# Fitting a minibinder to the surface of KdsC

The surface covered by this 93-residue minibinder consisted of a helix and several neighbouring loops and short structured segments of its target, 3-deoxy-D-manno-octulosonate 8-phosphate phosphatase KdsC from unclassified Acidobacteriota. The structures and binding effects described here, however plausible, were computed and not measured.

Target sequence: MTDGTILFLPGGGEAKAFHIRDGLGIALARRAGLRVGILSGRTSEVVARRAEELGMSPVAQGLADKVEGFRRILAEEGLAAHEVAFIGDDVNDLAVVREVGLSAAPADAPLEVRAEAYMVTDACGGEGCLREFLEAILRARGDWDLLLNPR

Starting binder sequence: MSEEERRNVREVLKSREFKRIVRKVYSNPEIREARATIKVNGNTYIAAVLLLYSEKTGEDKPYVLVFKIEPDGRLFQARPDLKPEEVVKEALQ

Folding the sequences together gives this model.
């Protein structure tokens, strides 16, 4: 029973794909019943291995056409676009940003992406923007304090 | 989102309950977030207002998130038509 799916798009090099704080944010989101996945135009074994360690799903890499990959995932998972939160960091993400229920762009995203996204994180890509986005979602849902103070 | 859901979200954001949580956050600097449960046309929503400090601007940035609660307890995003800054500005008028 998932309450939604968050798709994170890692930007830049492999060293910036996951900030140290992103791992805890993903774990907390998963405890709240959210799925945290990856939609990337690039292929990285480092990203794939880290995603497996963190229990991320779905993981789609090497996508030539991100919006086609996104729509395929929705169809395979039985999800509507409005059930998805998405963080996009470049202009090839604009079609997905326009379709999802909740969108974000990191601080260093191009102006066009930041203008279309609902939220703009203070953190840059690879510098904790996913954690910032996940924390905001968990706080807004009312889950954050409960996750930090179990029982 | 359907046109009906967009109308419902606009009603959530115009509601007395939503305006109250916006005023609560903006009237007390120690309150950085507030939530309300709001019922519109037989549907239940959670609306949240968060103030997050931006080191880049030196100012608080508002965020407004709305979730629809299904009868089984699941939460689904119900995006506002307006950017968070505009939503808050209208609620404070």
């Amino acid at each position: 029973m998932t309450d939604g799916t968050i798709l994170f798009l890692p930007g830049g090099g492999e060293a910036k794909a996951f900030h140290i704080r992103d791992g805890l944010g993903i774990a907390l989101a998963r405890r709240a019943g959210l799925r945290v996945g990856i939609l990337s135009g690039r292929t990285s074994e480092v990203v794939a291995r880290r995603a497996e360690e963190l229990g991320m799903s779905p993981v789609a890499q090497g996508l030539a056409d991100k919006v086609e990959g996104f729509r395929r995932i929705l169809a395979e998972e039985g999800l509507a676009a409005h059930e998805v939160a998405f963080i996009g960091d470049d202009v090839n993400d604009l079609a997905v940003v326009r379709e999802v229920g909740l969108s974000a762009a990191p601080a260093d995203a191009p102006l066009e992406v930041r203008a279309e996204a609902y939220m703009v994180t203070d953190a840059c890509g690879g510098e904790g923007c996913l954690r910032e986005f996940l924390e905001a979602i968990l706080r807004a849902r009312g889950d954050w304090d409960l996750l930090l103070n179990p029982r | 989102m359907s046109e009906e859901e967009r109308r419902n979200v606009r009603e959530v954001l115009k509601s007395r309950e939503f305006k109250r949580i916006v005023r609560k956050v903006y009237s007390n600097p120690e309150i950085r977030e507030a939530r309300a449960t709001i019922k519109v046309n037989g549907n239940t929503y959670i609306a949240a207002v968060l103030l997050l400090y931006s080191e880049k601007t030196g100012e608080d940035k508002p965020y407004v998130l709305v979730f629809k609660i299904e009868p089984d307890g699941r939460l689904f995003q119900a995006r506002p038509d307006l950017k968070p800054e505009e939503v808050v500005k209208e609620a404070l008028q």

The binder laid its strands across the target helix bearing Ala136, Arg139 and Ala140, and alongside the target loop from Ala117 to Asp122. Its fourth strand reached a patch around target Glu83, Gly101 and Leu102. Each mutant carried one substitution and was compared with the running best, initially the starting design.

## The central strands

The first mutant carried Tyr63Glu, and the prediction was that it weakened binding greatly. In the binder's third strand, Tyr63 had rested against target Met119 and hydrogen-bonded to the backbone of target Val120. With glutamate, no reliable bound arrangement emerged. Replacing an aromatic ring with a carboxylate probably removed useful packing and left a charge beside a nonpolar side chain. Tyr63 was retained.

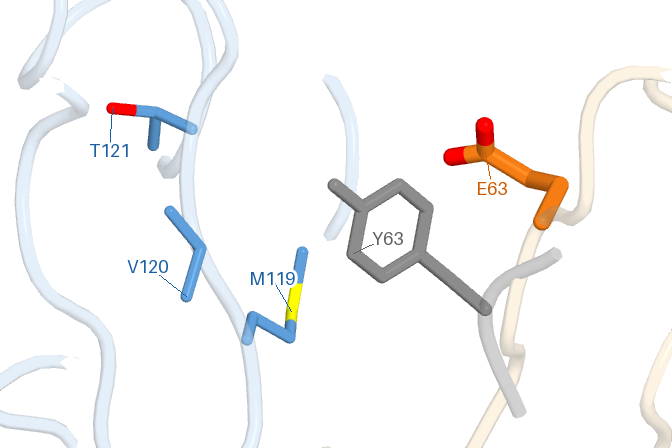
Tyr63Glu is laid onto the earlier design's pose, with the old side chain in gray, the new one in orange, and target Met119, Val120 and Thr121 in blue. Dashes in these pictures mark polar contacts in a single prediction; the discussion ignores those that don't recur across predictions.

Once Leu65Ile was in the sequence, predicted affinity was essentially unchanged. Leucine, further along the third strand, had touched target Ile137 and Ala140, whereas isoleucine touched target Leu102, Ala136 and Ala140. Other contacts shifted too, and binder Arg74 gained a salt bridge to target Glu83. This nonpolar patch apparently accepted either isomer, and the running best kept leucine.

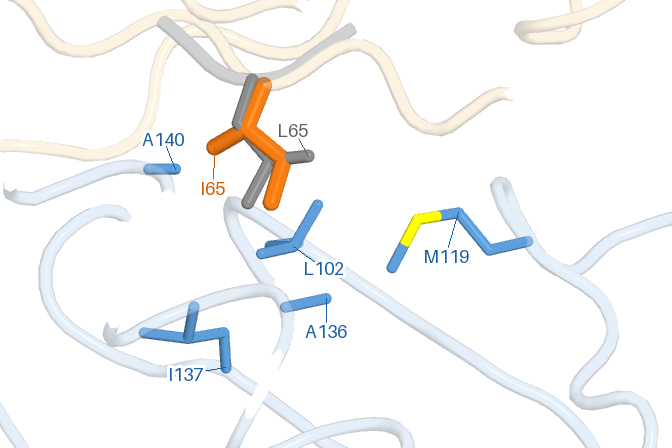
Leu65Ile is shown among target Leu102, Met119, Ala136, Ile137 and Ala140.

With Leu52Arg in place, modelled binding was much stronger than for the running best. Leucine at this second-strand position had made no steady contact with the target. Arginine lay against Glu132 of the target helix and formed a salt bridge with it. Binder Tyr63 also met that glutamate, and binder Lys83 gained a hydrogen bond to the backbone of target Arg114, while binder Met1 and Glu55 lost their contacts. A long side chain with a polar tip probably suited the acidic neighbour better than a hydrocarbon did. This mutant became the running best.

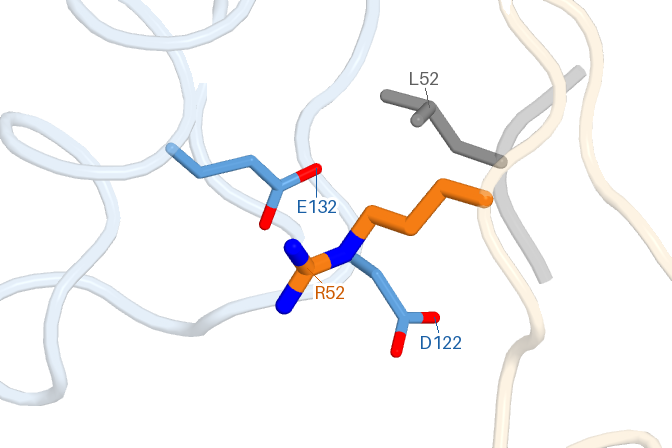
Leu52Arg is shown with target Asp122 and Glu132.

Once Lys61Ile was introduced, the computed interaction persisted at about the same strength. Binder Lys61, in the third strand, had donated a hydrogen bond to the backbone of target Val120. Isoleucine cannot do that with its side chain and instead leaned on target Asp122. Either the packing compensated or the bond had contributed little. Lysine stayed.

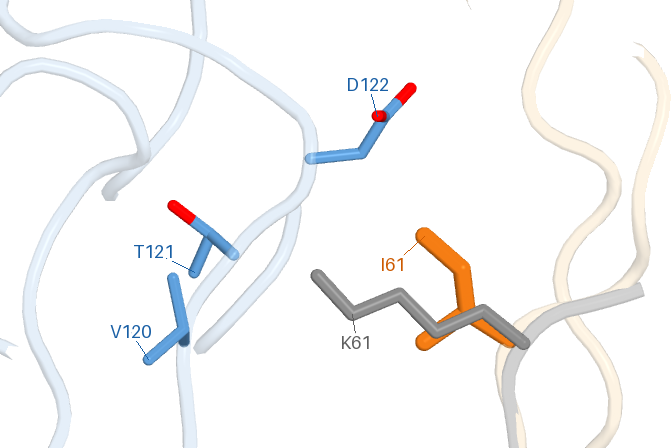
Lys61Ile is shown beside target Val120, Thr121 and Asp122.

## The outer strands and the terminal helix

The predicted effect of Arg35Tyr was that binding became far weaker. From the binder's first strand, Arg35 had hydrogen-bonded to the backbone of target Arg139 and lain against target Ala140 and Gly142. The tyrosine mutant could not be placed on the target with confidence. Backbone carbonyls near the end of a helix make good partners for a flexible, positively charged donor, a role that a rigid phenol probably could not fill. Arg35 was kept.

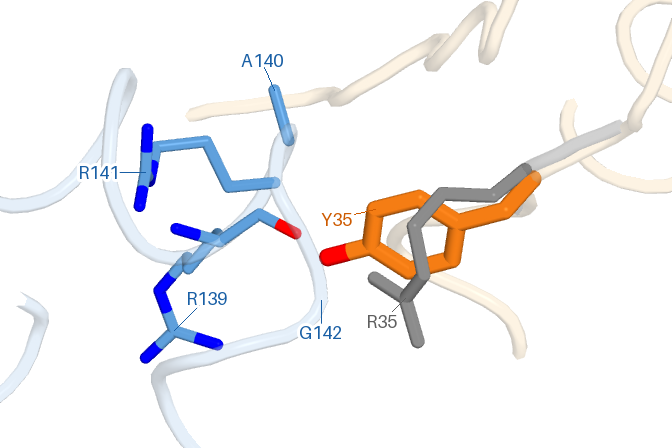
Arg35Tyr is superimposed on the earlier design's pose beside target Arg139, Ala140, Arg141 and Gly142.

For Gln77Val, the computed estimate was that binding stayed much the same. Glutamine in the binder's fourth strand had contacted target Leu102, and valine contacted both that residue and target Gly101. This small extension of the packing seemed insufficient to matter, and valine was not carried forward.

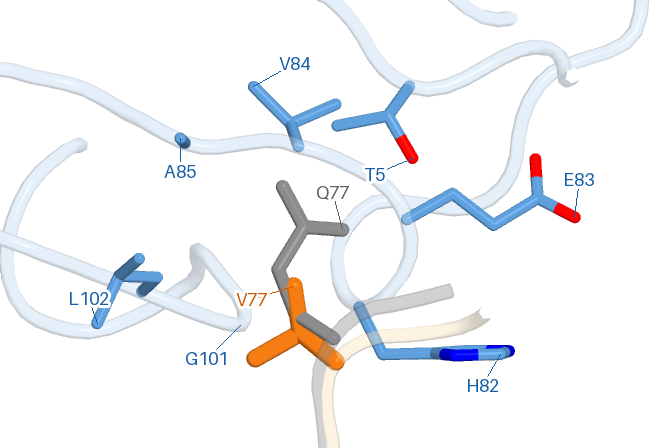
Gln77Val is shown near target Glu83, Val84, Ala85, Gly101 and Leu102.

Once Ala91Val was in the sequence, affinity was predicted to be about the same. The position lay in the binder's third helix, where neither residue made lasting contact with the target. The extra nonpolar bulk thus had no evident partner across the interface, and alanine remained.

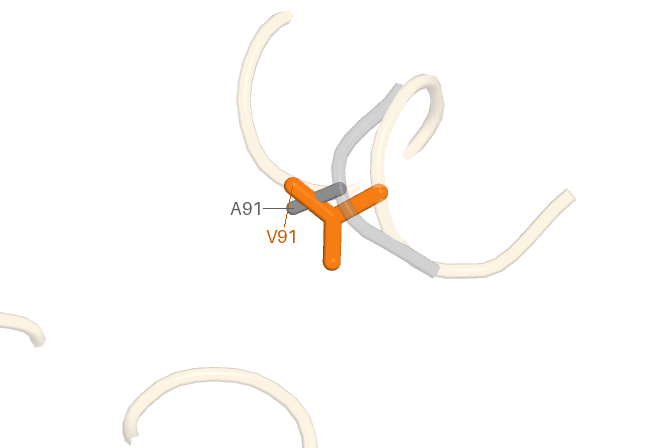
Ala91Val is shown with no target residue close enough to be drawn.

## The fourth strand and the loop beyond it

With Phe76Ile in place, predicted binding was stronger than for the running best. Both side chains packed against target Glu83, and in the mutant, binder Arg74 formed a salt bridge with that glutamate. The same bridge had appeared with Leu65Ile without a net benefit, so the contacts did not fully explain the gain. Isoleucine, which branches at its beta carbon and favors strands, may have supported the local backbone better. The substitution joined Leu52Arg in the running best.

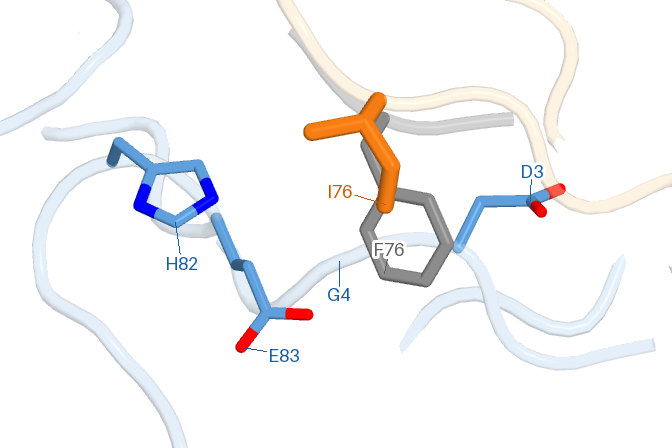
Phe76Ile is shown with target Asp3, Gly4, His82 and Glu83.

Once Gln77Pro was introduced, the modelled interaction strengthened. Where glutamine had touched only target Leu102, proline also reached target Glu83 and Gly101. Elsewhere, binder Leu50 gained contact with target Ala136, and binder Phe67 lost contact with target Ala140. Proline often disrupts strands because it lacks a backbone amide hydrogen, but here its nonpolar ring probably helped by covering more of the patch than glutamine or valine had. It was carried forward.

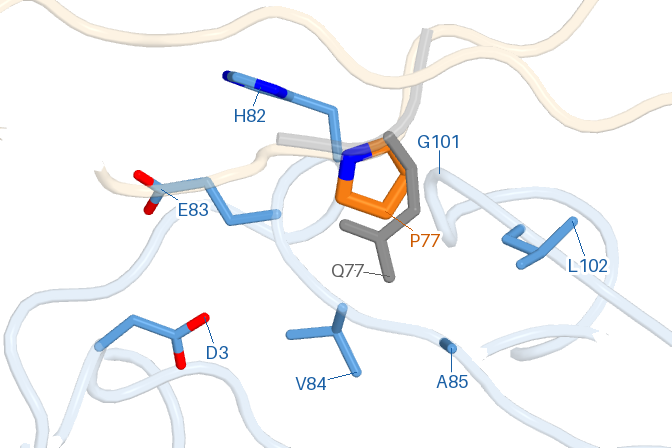
Gln77Pro is shown against target Glu83, Gly101, Leu102 and their neighbours.

The expected effect of Lys83Leu was that binding became weaker. From a binder loop, Lys83 had donated hydrogen bonds to the backbone of target Arg114, Ala115 and Ala117. Leucine lost these and merely grazed target Tyr118. As at binder position 35, carbonyls near the end of a target helix appeared to favor a charged donor. The running best kept its lysine.

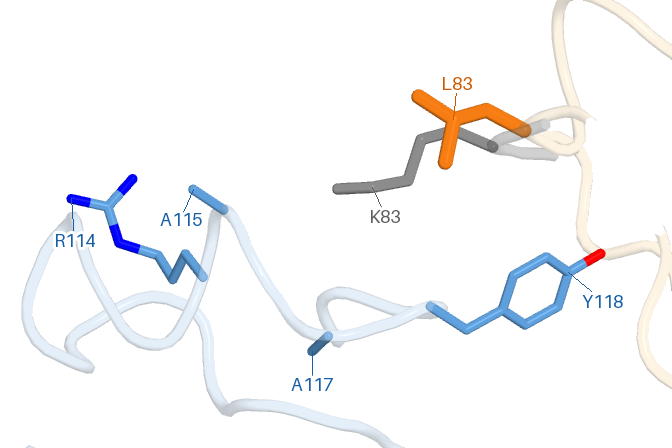
Lys83Leu is shown beside target Arg114, Ala115, Ala117 and Tyr118.

For Leu75Lys, the prediction was that binding remained about as strong. Binder Leu75 had lain against target Arg141. Lysine preserved that packing, hydrogen-bonded to the same residue's backbone and formed a salt bridge with target Asp143, while its own backbone bonded to target Thr5. New polar contacts must repay the cost of displacing water and ordering a flexible side chain, which may explain why these brought no net gain. Leucine was retained.

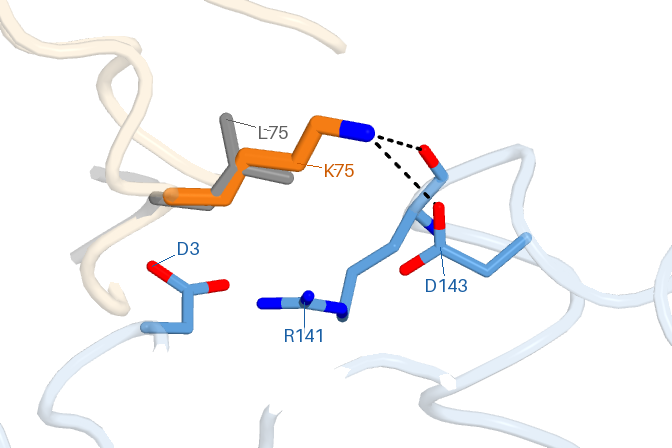
Leu75Lys is shown with target Asp3, Arg141 and Asp143.

## Around target Glu132 and Leu102

Once Arg52Gln was in the sequence, computed affinity was nearly unchanged. Glutamine gave up the salt bridge to target Glu132 but still lay against that residue. Binder Tyr63 also regained its hydrogen bond to the backbone of target Val120, and binder Phe67 its contact with target Ala140. A positive charge therefore seemed dispensable at position 52, provided that a polar side chain reached the glutamate. Arginine stayed in the running best.

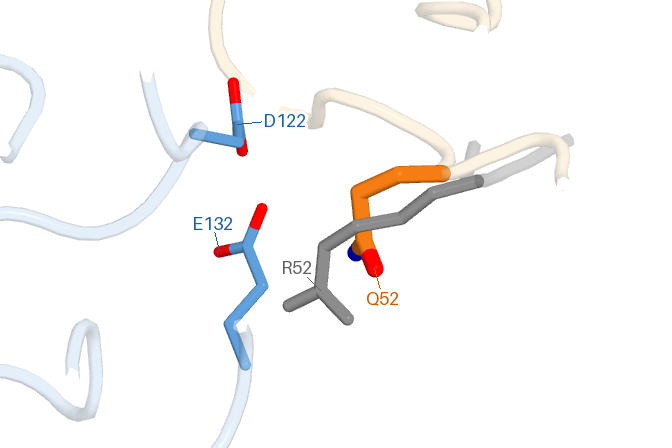
Arg52Gln is shown near target Asp122 and Glu132.

With Pro77Ile in place, predicted binding was about the same as for the running best. Isoleucine kept proline's contacts with target Gly101 and Leu102 and exchanged target Glu83 for Val84 and Ala85. Binder Arg79 gained a hydrogen bond to the backbone of target Gly101, while binder Ile76 lost touch with target Glu83. Broad coverage by a nonpolar side chain thus appeared to matter more than the proline ring itself. Proline was kept.

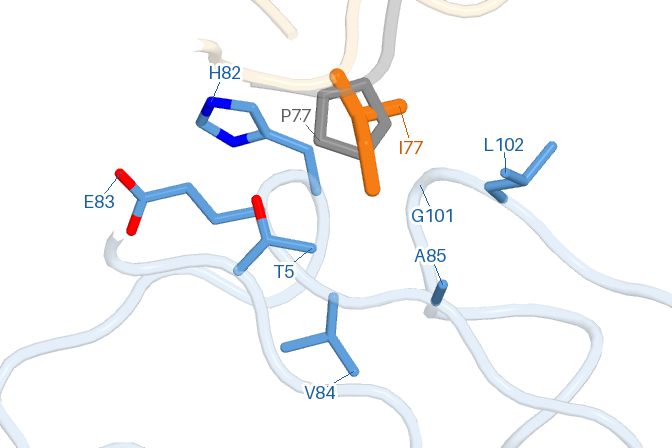
Pro77Ile is shown among target Glu83, Val84, Ala85, Gly101 and Leu102.

## The terminal helix and the second strand

Once Glu85Ser was introduced, the modelled interaction persisted largely unaltered. Neither residue at this position in the binder's third helix engaged the target steadily, so shortening the side chain and removing its charge presumably mattered little to the interface. The substitution was not adopted.

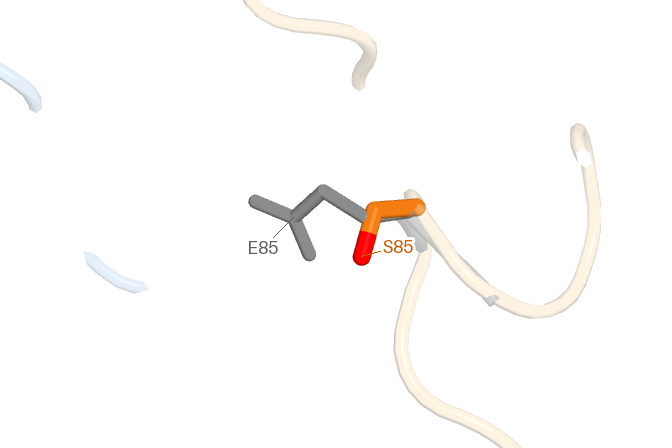
Glu85Ser is shown without target residues, none being near enough to draw.

The predicted effect of Ile46Val was that binding became neither stronger nor weaker. In the binder's second strand, isoleucine had only brushed target Ala140 and Arg141, and valine brushed Ala140 alone. Binder Phe67 regained contact with that alanine. The deleted methyl group had probably contributed little, and the running best kept Ile46.

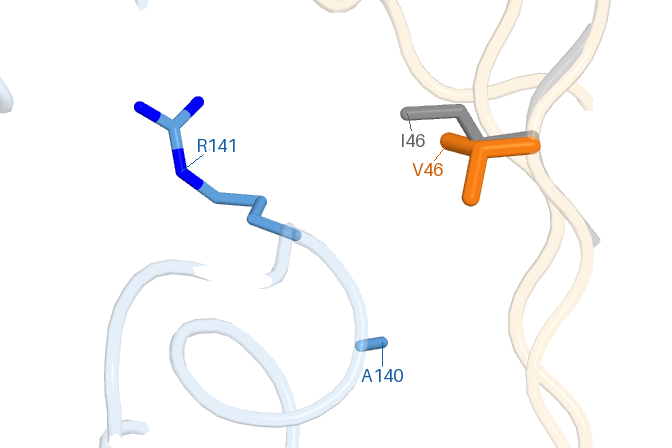
Ile46Val is shown beside target Ala140 and Arg141.

For Arg52Ile, the computed estimate was that binding weakened sharply. Arginine's packing and salt bridge with target Glu132 disappeared, and isoleucine found no stable contact in their place. Binder Lys83 also lost its hydrogen bond to the backbone of target Arg114. Taken together, the variants at position 52 suggested a need for reach and polarity: arginine and glutamine met the glutamate, whereas leucine and isoleucine did not. Arg52 was retained.

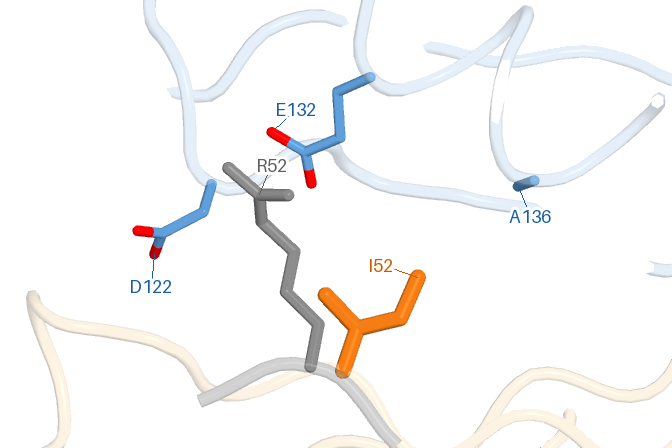
Arg52Ile is shown with target Asp122, Glu132 and Ala136.

Once Ile46Leu was in the sequence, expected affinity was about the same. Leucine turned a glancing contact with target Arg141 into firmer packing. Meanwhile, target Ala140 gained contact with binder Phe67 and lost it with binder Arg35. Position 46 seemed indifferent among the aliphatic residues tried, and isoleucine remained.

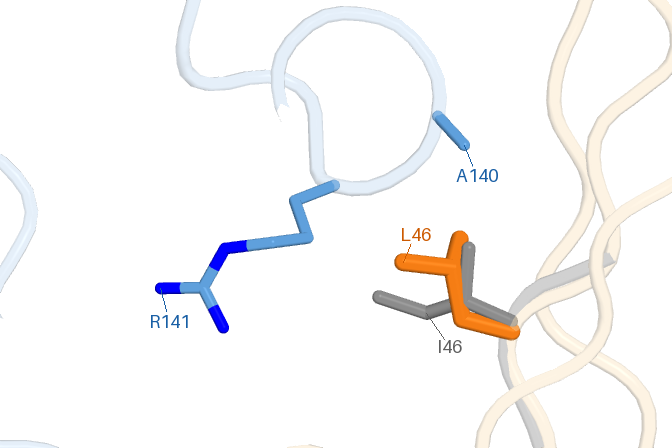
Ile46Leu is shown next to target Ala140 and Arg141.

## The interface as a whole

The best design overall combined Leu52Arg, Phe76Ile and Gln77Pro. It was predicted to bind far more strongly than the starting design, and its interface was modelled with confidence.

Final binder sequence: MSEEERRNVREVLKSREFKRIVRKVYSNPEIREARATIKVNGNTYIAAVLLRYSEKTGEDKPYVLVFKIEPDGRLIPARPDLKPEEVVKEALQ

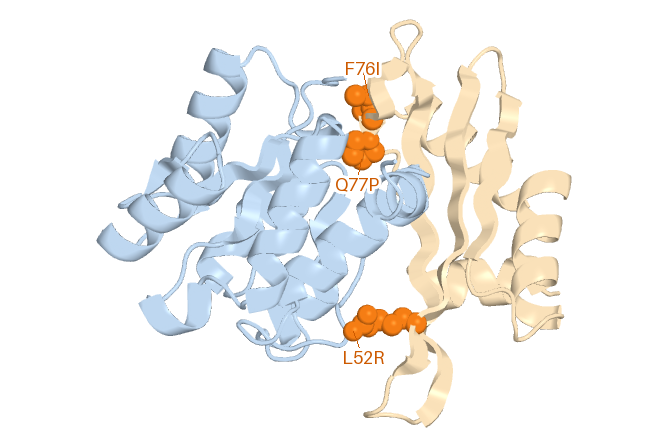
The whole final complex is shown with the target in pale blue, the binder in pale orange, and the side chains that differ from the start as orange spheres.

The predictions favored a binder with nonpolar packing surrounded by well-placed hydrogen-bond donors. The packing came from an aromatic residue at binder position 63 against target Met119, and from leucine or isoleucine at position 65 against target Ala140. In the fourth strand, isoleucine was preferred to phenylalanine at position 76, and proline or isoleucine at position 77 covered target Gly101 and Leu102. The favored donors were binder Arg35 and Lys83, each facing backbone near the end of a target helix. Binder position 52 called for a long polar side chain, arginine or glutamine, that could reach target Glu132.

The changes to avoid, according to the same predictions, were glutamate at binder position 63, tyrosine at 35, and aliphatic residues at 52 or 83. The substitutions tried at binder positions 46, 61, 75, 85 and 91 offered no clear advantage, even where they added contacts.